# Six Surfaces of a Small Binder: Reading a Computed Interface One Edit at a Time

The target is a polymerase beta nucleotidyltransferase domain-containing protein from *Kingella negevensis*, a member of a family whose enzymes transfer nucleotides. The binder is a 72-residue minibinder made mostly of helices.

Target sequence: MIDLTETHYHIVQAILSRYLPPHYRAWAFGSRVKGTTRQYSDLNLAIISKTPLDLTTLTLLENAFSDSDLPFIVDIVDWASCDRVFQQIIQQNYQEIPF

Starting design: KPRNPLTFFRAGQWAVQQGITADEVLARLREILGGLTPREERIVREAVEIWKKQPDPGGKASEIMREWLRRQ

Folding the sequences together gives this model.
């Protein structure tokens, strides 16, 4: 379970669907998944693929979240650029956002 | 509405990971976004210098970004 309202969840899904190619996956992790959310806590969102995000996709995705009605920052993590230790931390406690 | 400054801080990280200069990533960002403010340019240049000192940040990346954001 991800600590997001239905409205915020749909905004996230719409942005992901618009900008990510279909082979990508998105995993929420951190406080909104652990149940330690404070009001306006960041949403930590790992973008899952075998290859790193290119600059165009990363930039447009970040800009879309910034322009949205979301009241919190979305912290994008490029999974393919993470070291193995951080990948393992994310893998221990995440919720996928289908889009 | 001003863009999220983390967009530009992360672009600096991306530049370091790709082994390209601040000027090169700035040119790309201007094409993608249709221009940059002077503040956005300063953020990318500062970010490149910060991330060069953290070549493998791992789980520290979020902490580095939050610490930087606090100083803005």
């Amino acid at each position: 379970m991800i600590d997001l309202t239905e409205t915020h969840y749909h905004i996230v899904q719409a942005i992901l669907s618009r900008y990510l190619p279909p082979h990508y996956r998105a995993w929420a992790f951190g406080s909104r998944v652990k149940g330690t959310t404070r009001q306006y806590s960041d949403l930590n969102l790992a973008i899952i693929s075998k290859t790193p995000l290119d600059l165009t996709t990363l930039t447009l995705l970040e800009n879309a979240f910034s322009d949205s009605d979301l009241p919190f920052i979305v912290d994008i993590v490029d999974w393919a650029s993470c070291d193995r230790v951080f990948q393992q931390i994310i893998q221990q406690n995440y919720q996928e956002i289908p889009f | 509405k001003p863009r999220n400054p983390l967009t530009f801080f992360r672009a600096g990280q991306w530049a370091v990971q790709q082994g390209i200069t601040a000027d090169e990533v700035l040119a790309r960002l201007r094409e993608i976004l249709g221009g940059l403010t002077p503040r956005e340019e300063r953020i990318v240049r500062e970010a490149v210098e910060i991330w060069k000192k953290q070549p493998d940040p791992g789980g520290k990346a979020s902490e580095i970004m939050r610490e930087w954001l606090r100083r803005q």

The structures and the effects of every edit described here were computed from models of the interface; nothing was measured in the lab.

In the starting model, the binder laid two helices against the target. Helix 2 supplied the greasy contact: L29, I32 and L33 covered the target's L55, T56, T59 and L60, with R28 also lying on L55. Helix 1 ran alongside, where W14 packed on the target's L55 and R10 paired with its acidic E62 and D75. The binder's first residues, K1 and N4, hydrogen-bonded to the target's S66. At the far side, helix 4 placed R66 near the target's D42 and D75, while the binder's D56 sat close to the target's D83, an unfavorable pairing of like charges.

Each mutant below was built on the incumbent, the best design up to that point.

## Helix 2 over L55 and T59, and R10 beside it

The first mutant combined L29->V, I32->F and L69->F. L29 packed on the target's L55 and T59, and I32 covered L55, T56, T59 and L60. L69, on helix 4, only came near the target's I73. Together the edits are predicted to be strongly deleterious, and the starting design stayed the incumbent. The model could not settle on a placement for the altered binder, so there are no new contacts to read. One possible reason is size: valine is smaller than leucine and phenylalanine larger than isoleucine, so the fit of the patch would change in two places.

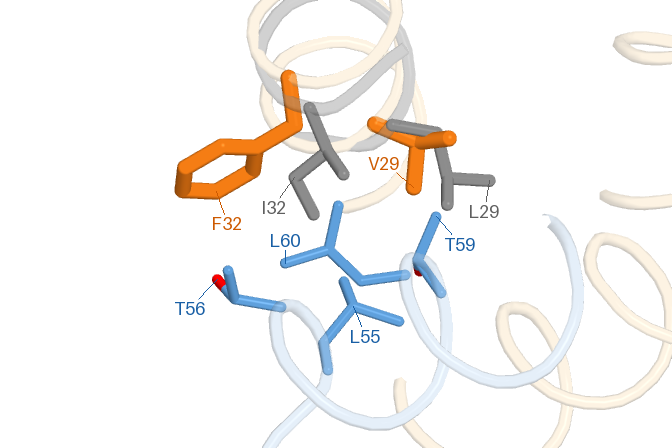
L29->V and I32->F near the target's L55, T56, T59 and L60, with old side chains in gray, new ones in orange and target residues in blue. Throughout, dashed lines are the polar contacts of just the one model drawn; the text counts only contacts that most of the models share.

The next mutant paired L29->F with L69->M. The same leucine contact with the target's L55 and T59 was at stake, along with L69's loose approach to I73. This mutant is far less likely to bind, by the model, and the incumbent held. Again no reliable placement emerged. The bulk of a phenylalanine ring at position 29 may be hard to accommodate, though L69->M changed at the same time.

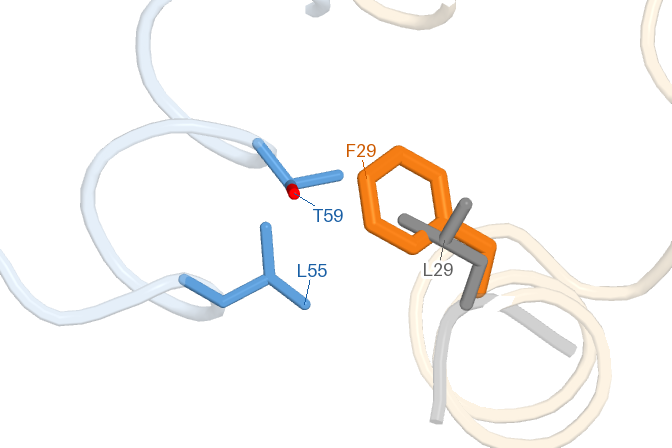
L29->F beside the target's L55 and T59.

Then came R10->K with G59->N. R10 packed on the target's E62 and I76, formed salt bridges with E62 and D75, and hydrogen-bonded to the backbone of I76. G59, at the start of helix 4, lay near the target's D83 and F86. The pair is predicted to be neutral, and the incumbent was kept. K10 held on to the salt bridge with E62 and the hydrogen bond to I76, but not the one with D75; N59 stayed near F86, and R66 lost its own salt bridge with D75. Lysine keeps the positive charge, which probably explains why so little changed.

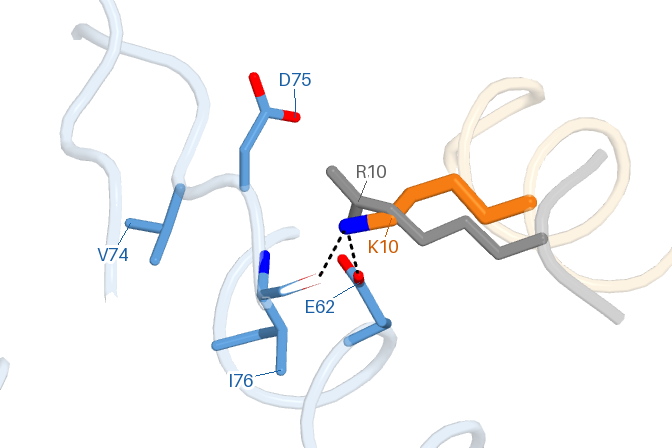
R10->K near the target's E62, V74, D75 and I76.

A further mutant returned to helix 2 with V25->Y, L29->S and I32->F. V25 sat at the margin of the target's L55, while L29 and I32 made the broad contacts already described. The prediction was a large loss, so the incumbent did not change. No trustworthy pose was found. Serine is small and polar, a poor substitute for leucine against L55, but three edits moved together and their shares can't be separated.

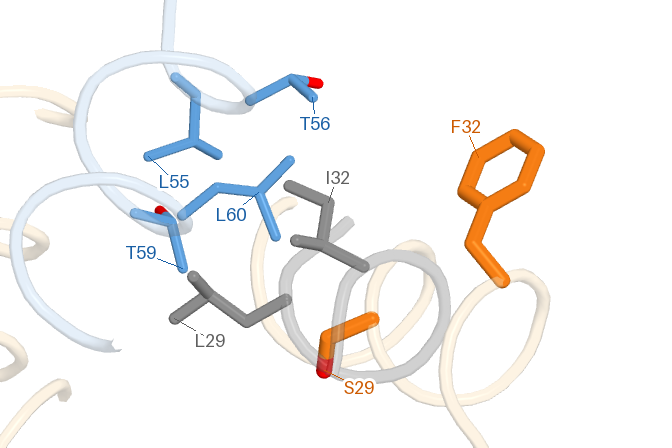
L29->S and I32->F near the target's L55, T56, T59 and L60, with the mutant laid onto the incumbent's pose.

## The start of helix 1 and the loop before helix 4

This mutant carried T7->I, P57->S and G58->R. T7 packed on the target's E62, P57 had no steady contact with the target, and G58 merely approached D83. The combination is predicted to be highly beneficial, and it became the new incumbent. I7 now packed on both E62 and N63, and R58 formed a salt bridge with D83, while S57 still touched nothing steadily. Elsewhere, W14 reached the target's L58, K60 bonded to N44 and S62 to D42, though R66 lost its salt bridge with D75. A positive charge facing D83 is a plausible part of the gain, especially with the binder's D56 nearby, but no single edit can claim it.

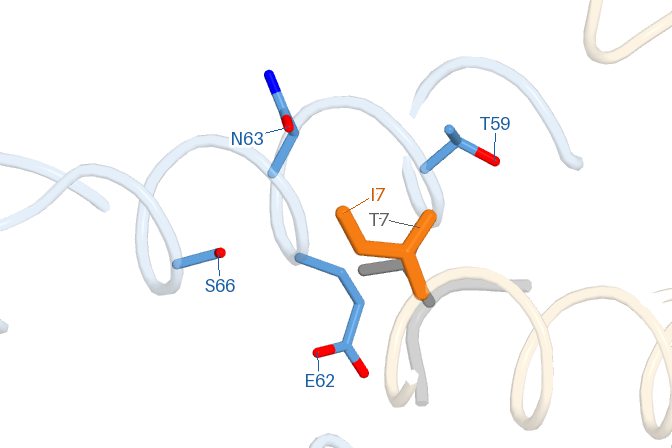
T7->I near the target's T59, E62, N63 and S66.

On that incumbent, R3->Q, L6->I and L33->M were tried together. R3 hovered near the target's N63 and S66, L6 near E62, I73 and V74, and L33 packed on T59. The mutant is predicted to be severely harmful, so it was not carried forward. Locally the losses looked small: Q3 stayed near N63, I6 packed on I73 and M33 still covered T59. N4, W14 and R58 even gained packing, on S66, D54 and F86. But L29 no longer packed on T59, I32 let go of L60, and K60 lost its bond to N44. The weakened greasy contact from helix 2 may be the reason.

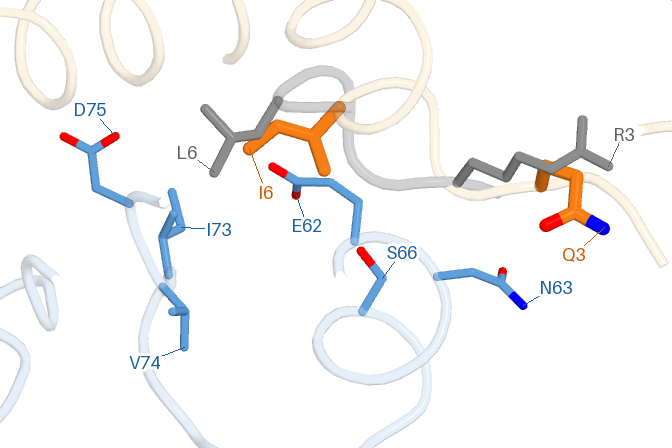
R3->Q and L6->I near the target's E62, N63, S66, I73, V74 and D75.

## W14, L29 and the two ends of the interface

Next, K1->Q was joined with L29->Y. K1 lay near the target's S66 and D67, and L29 packed on L55 and T59. By the model, this version is much less likely to bind, and the incumbent remained. Its pose was not dependable. Tyrosine is larger than leucine and adds a polar hydroxyl, either of which could disturb that contact, while glutamine removes a positive charge near D67.

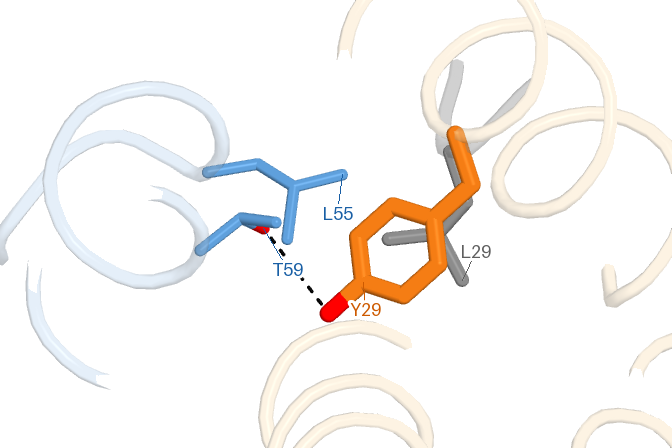
L29->Y beside the target's L55 and T59.

A mutant with A11->Y, W14->L and K60->Y followed. A11 sat close to the target's L55. W14 packed on L55 and L58 and hydrogen-bonded to the backbone of L53, and K60 bonded to N44. A large predicted loss followed, leaving the incumbent in place. The model gave no firm placement. Leucine cannot make tryptophan's side-chain hydrogen bond and covers less surface, which is a likely contributor among the three edits.

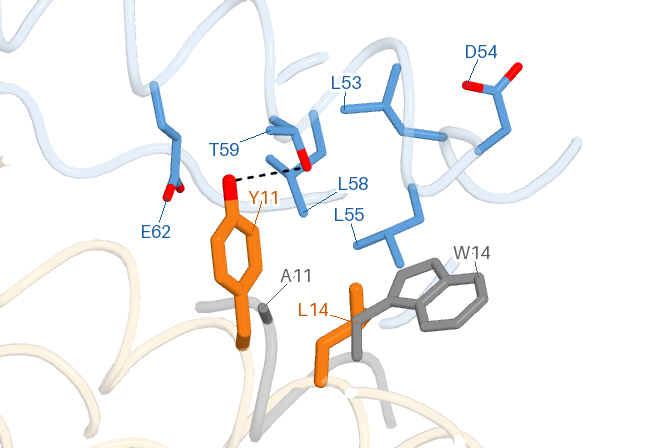
W14->L and A11->Y near the target's L53, D54, L55, L58, T59 and E62.

N4->R and R58->L came together next. N4 used its backbone to hydrogen-bond to the target's S66, and R58 held the salt bridge with D83. The two edits are predicted to be harmless but no improvement, so the incumbent was retained. R4 kept the backbone bond, packed on S66 and reached the backbones of L70 and F72. L58 swapped the salt bridge for packing on S81 and C82, and K60 lost its bond to N44. New contacts may simply have balanced the lost ones.

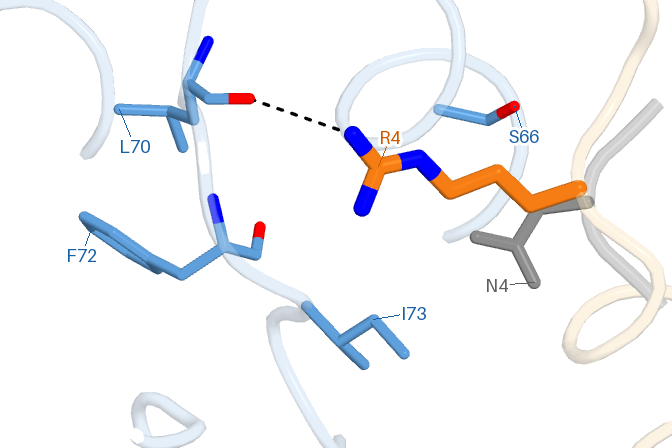
N4->R near the target's S66, L70, F72 and I73.

R28->A was made alone. R28 packed on the target's L55. The edit is predicted to be strongly deleterious, and the incumbent stood. A28 hardly reached L55; W14 also lost L58, R58 its salt bridge with D83, and K60 its bond to N44. Alanine is probably too short to replace arginine's long side chain over L55.

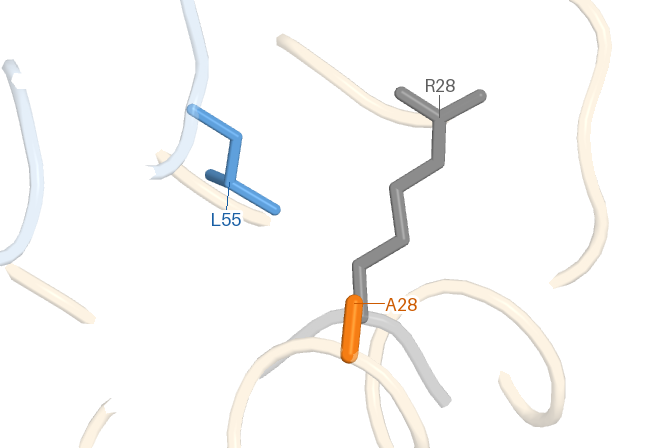
R28->A beside the target's L55.

## Helix 1 along E62, D75 and I76

Another single edit was R10->N. In the incumbent, R10 packed on the target's L58 and I76, formed salt bridges with E62 and D75, and bonded to the backbone of I76. The change is predicted to be beneficial, and the mutant became the incumbent. N10 packed on E62 and hydrogen-bonded to it. K1 gained a bond to the backbone of S68, and L6 packed on D75, while W14 lost L58 and S62 lost its contacts with D42 and D75. The contact list does not clearly explain a gain that came with two lost salt bridges; it suggests only that a full charge is not required here.

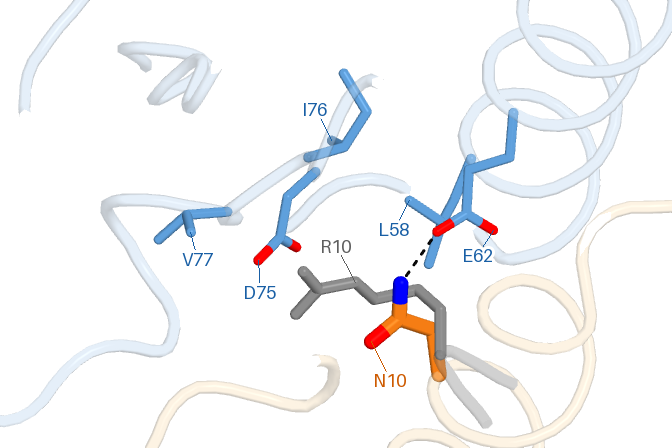
R10->N near the target's L58, E62, D75, I76 and V77.

The next mutant joined L6->N with S62->Y. L6 packed on the target's D75, and S62 hydrogen-bonded to the same residue. The model forecast a further plain gain, so this pair was carried forward too. N6 still packed on D75 and its side chain bonded to the backbone of I76; Y62 merely neared D75. N4 picked up bonds to D75 and the backbone of V74, and N10 one to the backbone of I76, while R66 lost D42. A polar side chain at position 6 probably suits this polar stretch better than leucine, though S62->Y may have contributed.

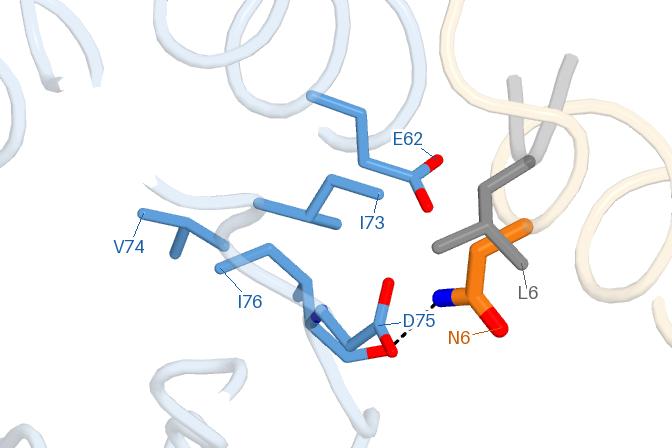
L6->N near the target's E62, I73, V74, D75 and I76.

## Q17, L33 and the D83 corner

Q17->L, I32->L and L33->A were combined next. Q17 packed on the target's S81 and bonded to both its side chain and backbone. I32 covered L55, T56, T59 and L60, and L33 packed on T59 and N63. The prediction was a heavy loss, and the incumbent was unchanged. L17 made no steady contact, L32 lost L60, and A33 only skirted N63; R3 also lost its bond to N63, and L29 its packing on T59. Leucine cannot replace glutamine's hydrogen bonds, and alanine is small, so both may have hurt.

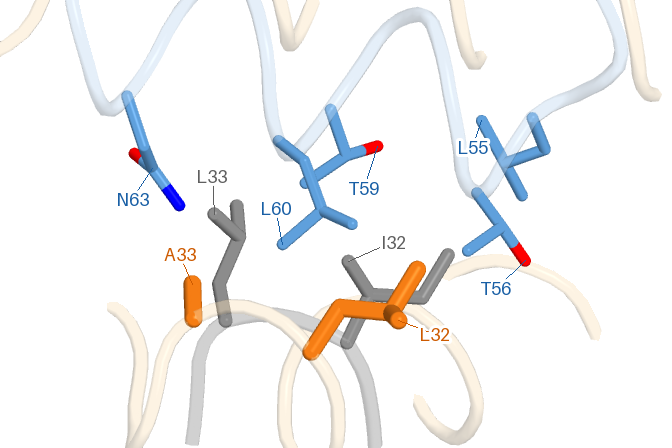
I32->L and L33->A near the target's L55, T56, T59, L60 and N63.

S57->A was tested by itself. S57 sat near the target's D83 without a firm contact. The edit is predicted to be harmful, to a plain rather than large degree, and was not kept. A57 had no steady contact, and Y62 gained packing on F86. At helix 1 and the residues before it, N4 lost the backbone of V74, N6 its packing on D75, and N10 the backbone of I76. The local contacts don't explain why so small a change would reach that far.

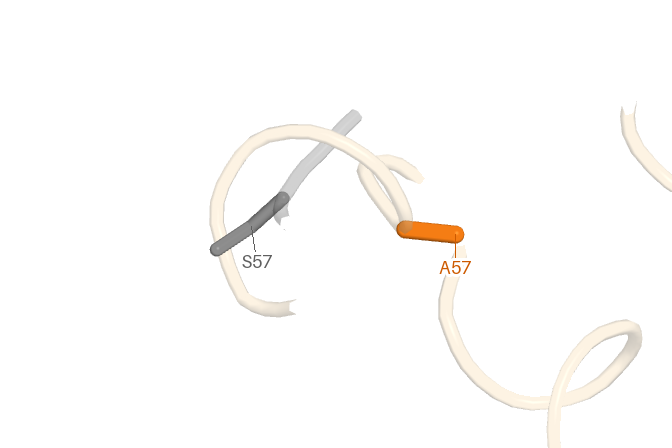
S57->A, with the incumbent laid onto the mutant's pose and no target residue close enough to be drawn.

L33->F was also a lone edit. L33 packed on the target's T59 and N63. A large loss is predicted, and the incumbent survived. F33 packed on the same two residues, and the binder's I7, R58 and G59 gained contacts with T59 or D83. However, R3 lost its bond to N63, and N4 lost both D75 and the backbone of V74. The bulkier ring may have shifted its neighbors out of place.

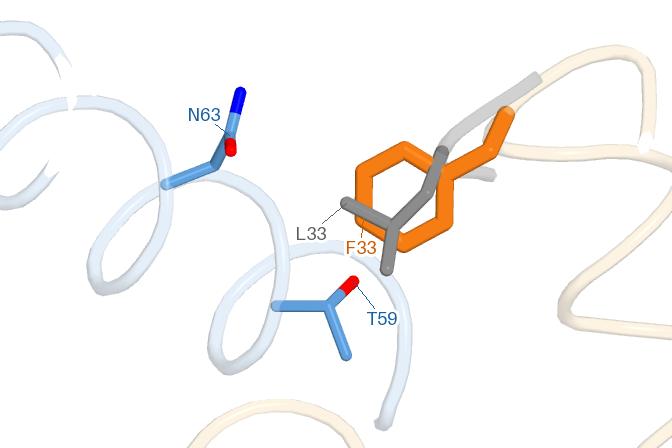
L33->F beside the target's T59 and N63.

R58->Y followed, again alone. In this incumbent, R58 packed on the target's V77 and F86, and its backbone hydrogen-bonded to D83. The edit is predicted to be neutral, and the incumbent was kept. Y58 retained all of that and added C82, while N6 gained a bond to E62 and Y62 one to D75. Both side chains are large enough to cover V77 and F86, which may be why they came out alike.

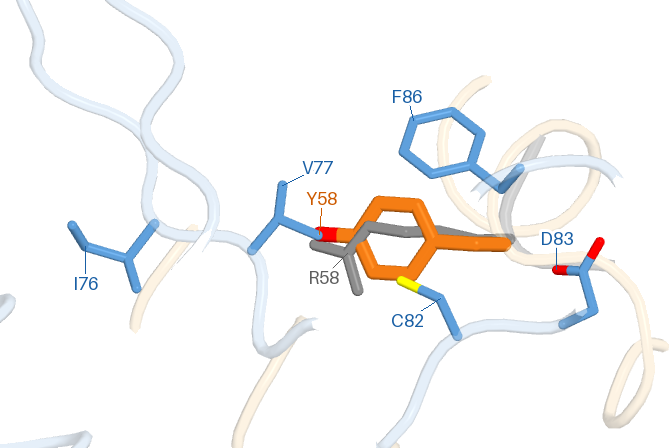
R58->Y near the target's I76, V77, C82, D83 and F86.

The last mutant joined K1->E, I32->H and S57->M. K1 bonded to the backbones of the target's S66 and S68, I32 covered its greasy patch, and S57 lay near D83. The combination is far less likely to bind, by the model, and was dropped. No convincing pose was found. Histidine is more polar than isoleucine and so a doubtful partner for L55 and L60, but the other edits may share the blame.

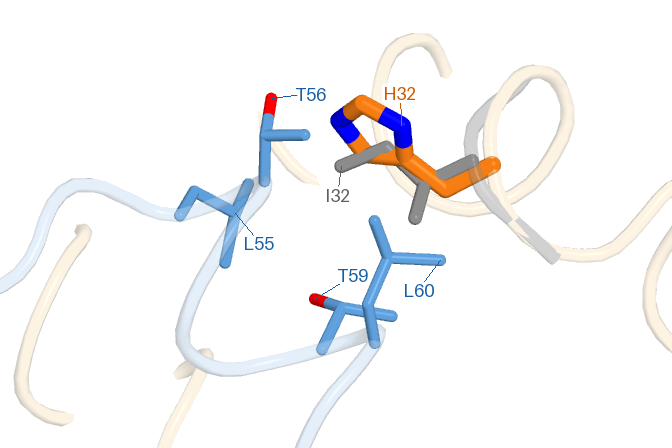
I32->H near the target's L55, T56, T59 and L60.

The best design overall was therefore the one carrying L6->N, T7->I, R10->N, P57->S, G58->R and S62->Y, with a large predicted gain over the start.

Final design: KPRNPNIFFNAGQWAVQQGITADEVLARLREILGGLTPREERIVREAVEIWKKQPDSRGKAYEIMREWLRRQ

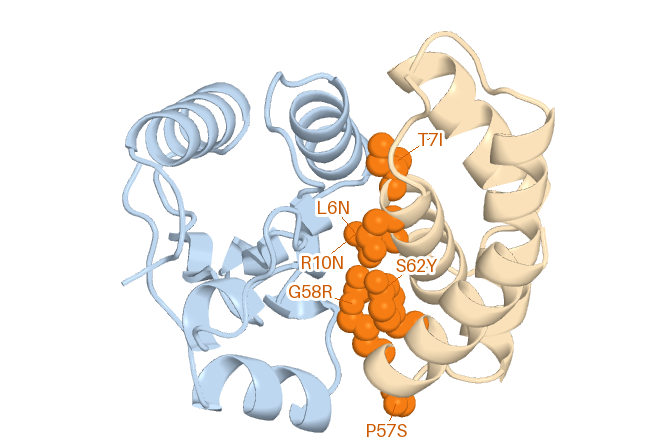
The whole final complex, with the target in pale blue, the binder in pale orange and the side chains that differ from the start as orange spheres.

## What this target wants from a binder

The predictions favor a greasy helix 2 with closely matched side chains over the target's L55, T56, T59 and L60. Leucine at 33 has the clearest support, since phenylalanine alone brought a large predicted loss. Leucine at 29 and isoleucine at 32 were never bettered, but every replacement there came with other edits. R28 also matters by the model: its long side chain covers L55, and alanine does not.

Along helix 1, the predictions favor W14 against L55 and a hydrogen-bonding side chain at 17 for S81, though both were tested only in groups. Near E62, D75 and I76, small polar side chains did well. Asparagine at 10 was favored on its own, while asparagine at 6 and isoleucine at 7 arrived in successful combinations. Lysine at 1 can bond to the backbones of S66 and S68, and neither mutant that replaced it fared well, again with other changes present.

Near D83, position 58 looks tolerant: arginine, tyrosine and, alongside another edit, leucine were predicted to perform similarly. Serine at 57 is favored over alanine, for reasons the contacts leave open.

What the predictions advise against is trimming R28, enlarging L33, or placing polar groups in the middle of the greasy patch. They also caution against judging an edit by its own contacts alone, because several losses appeared mainly in neighboring residues.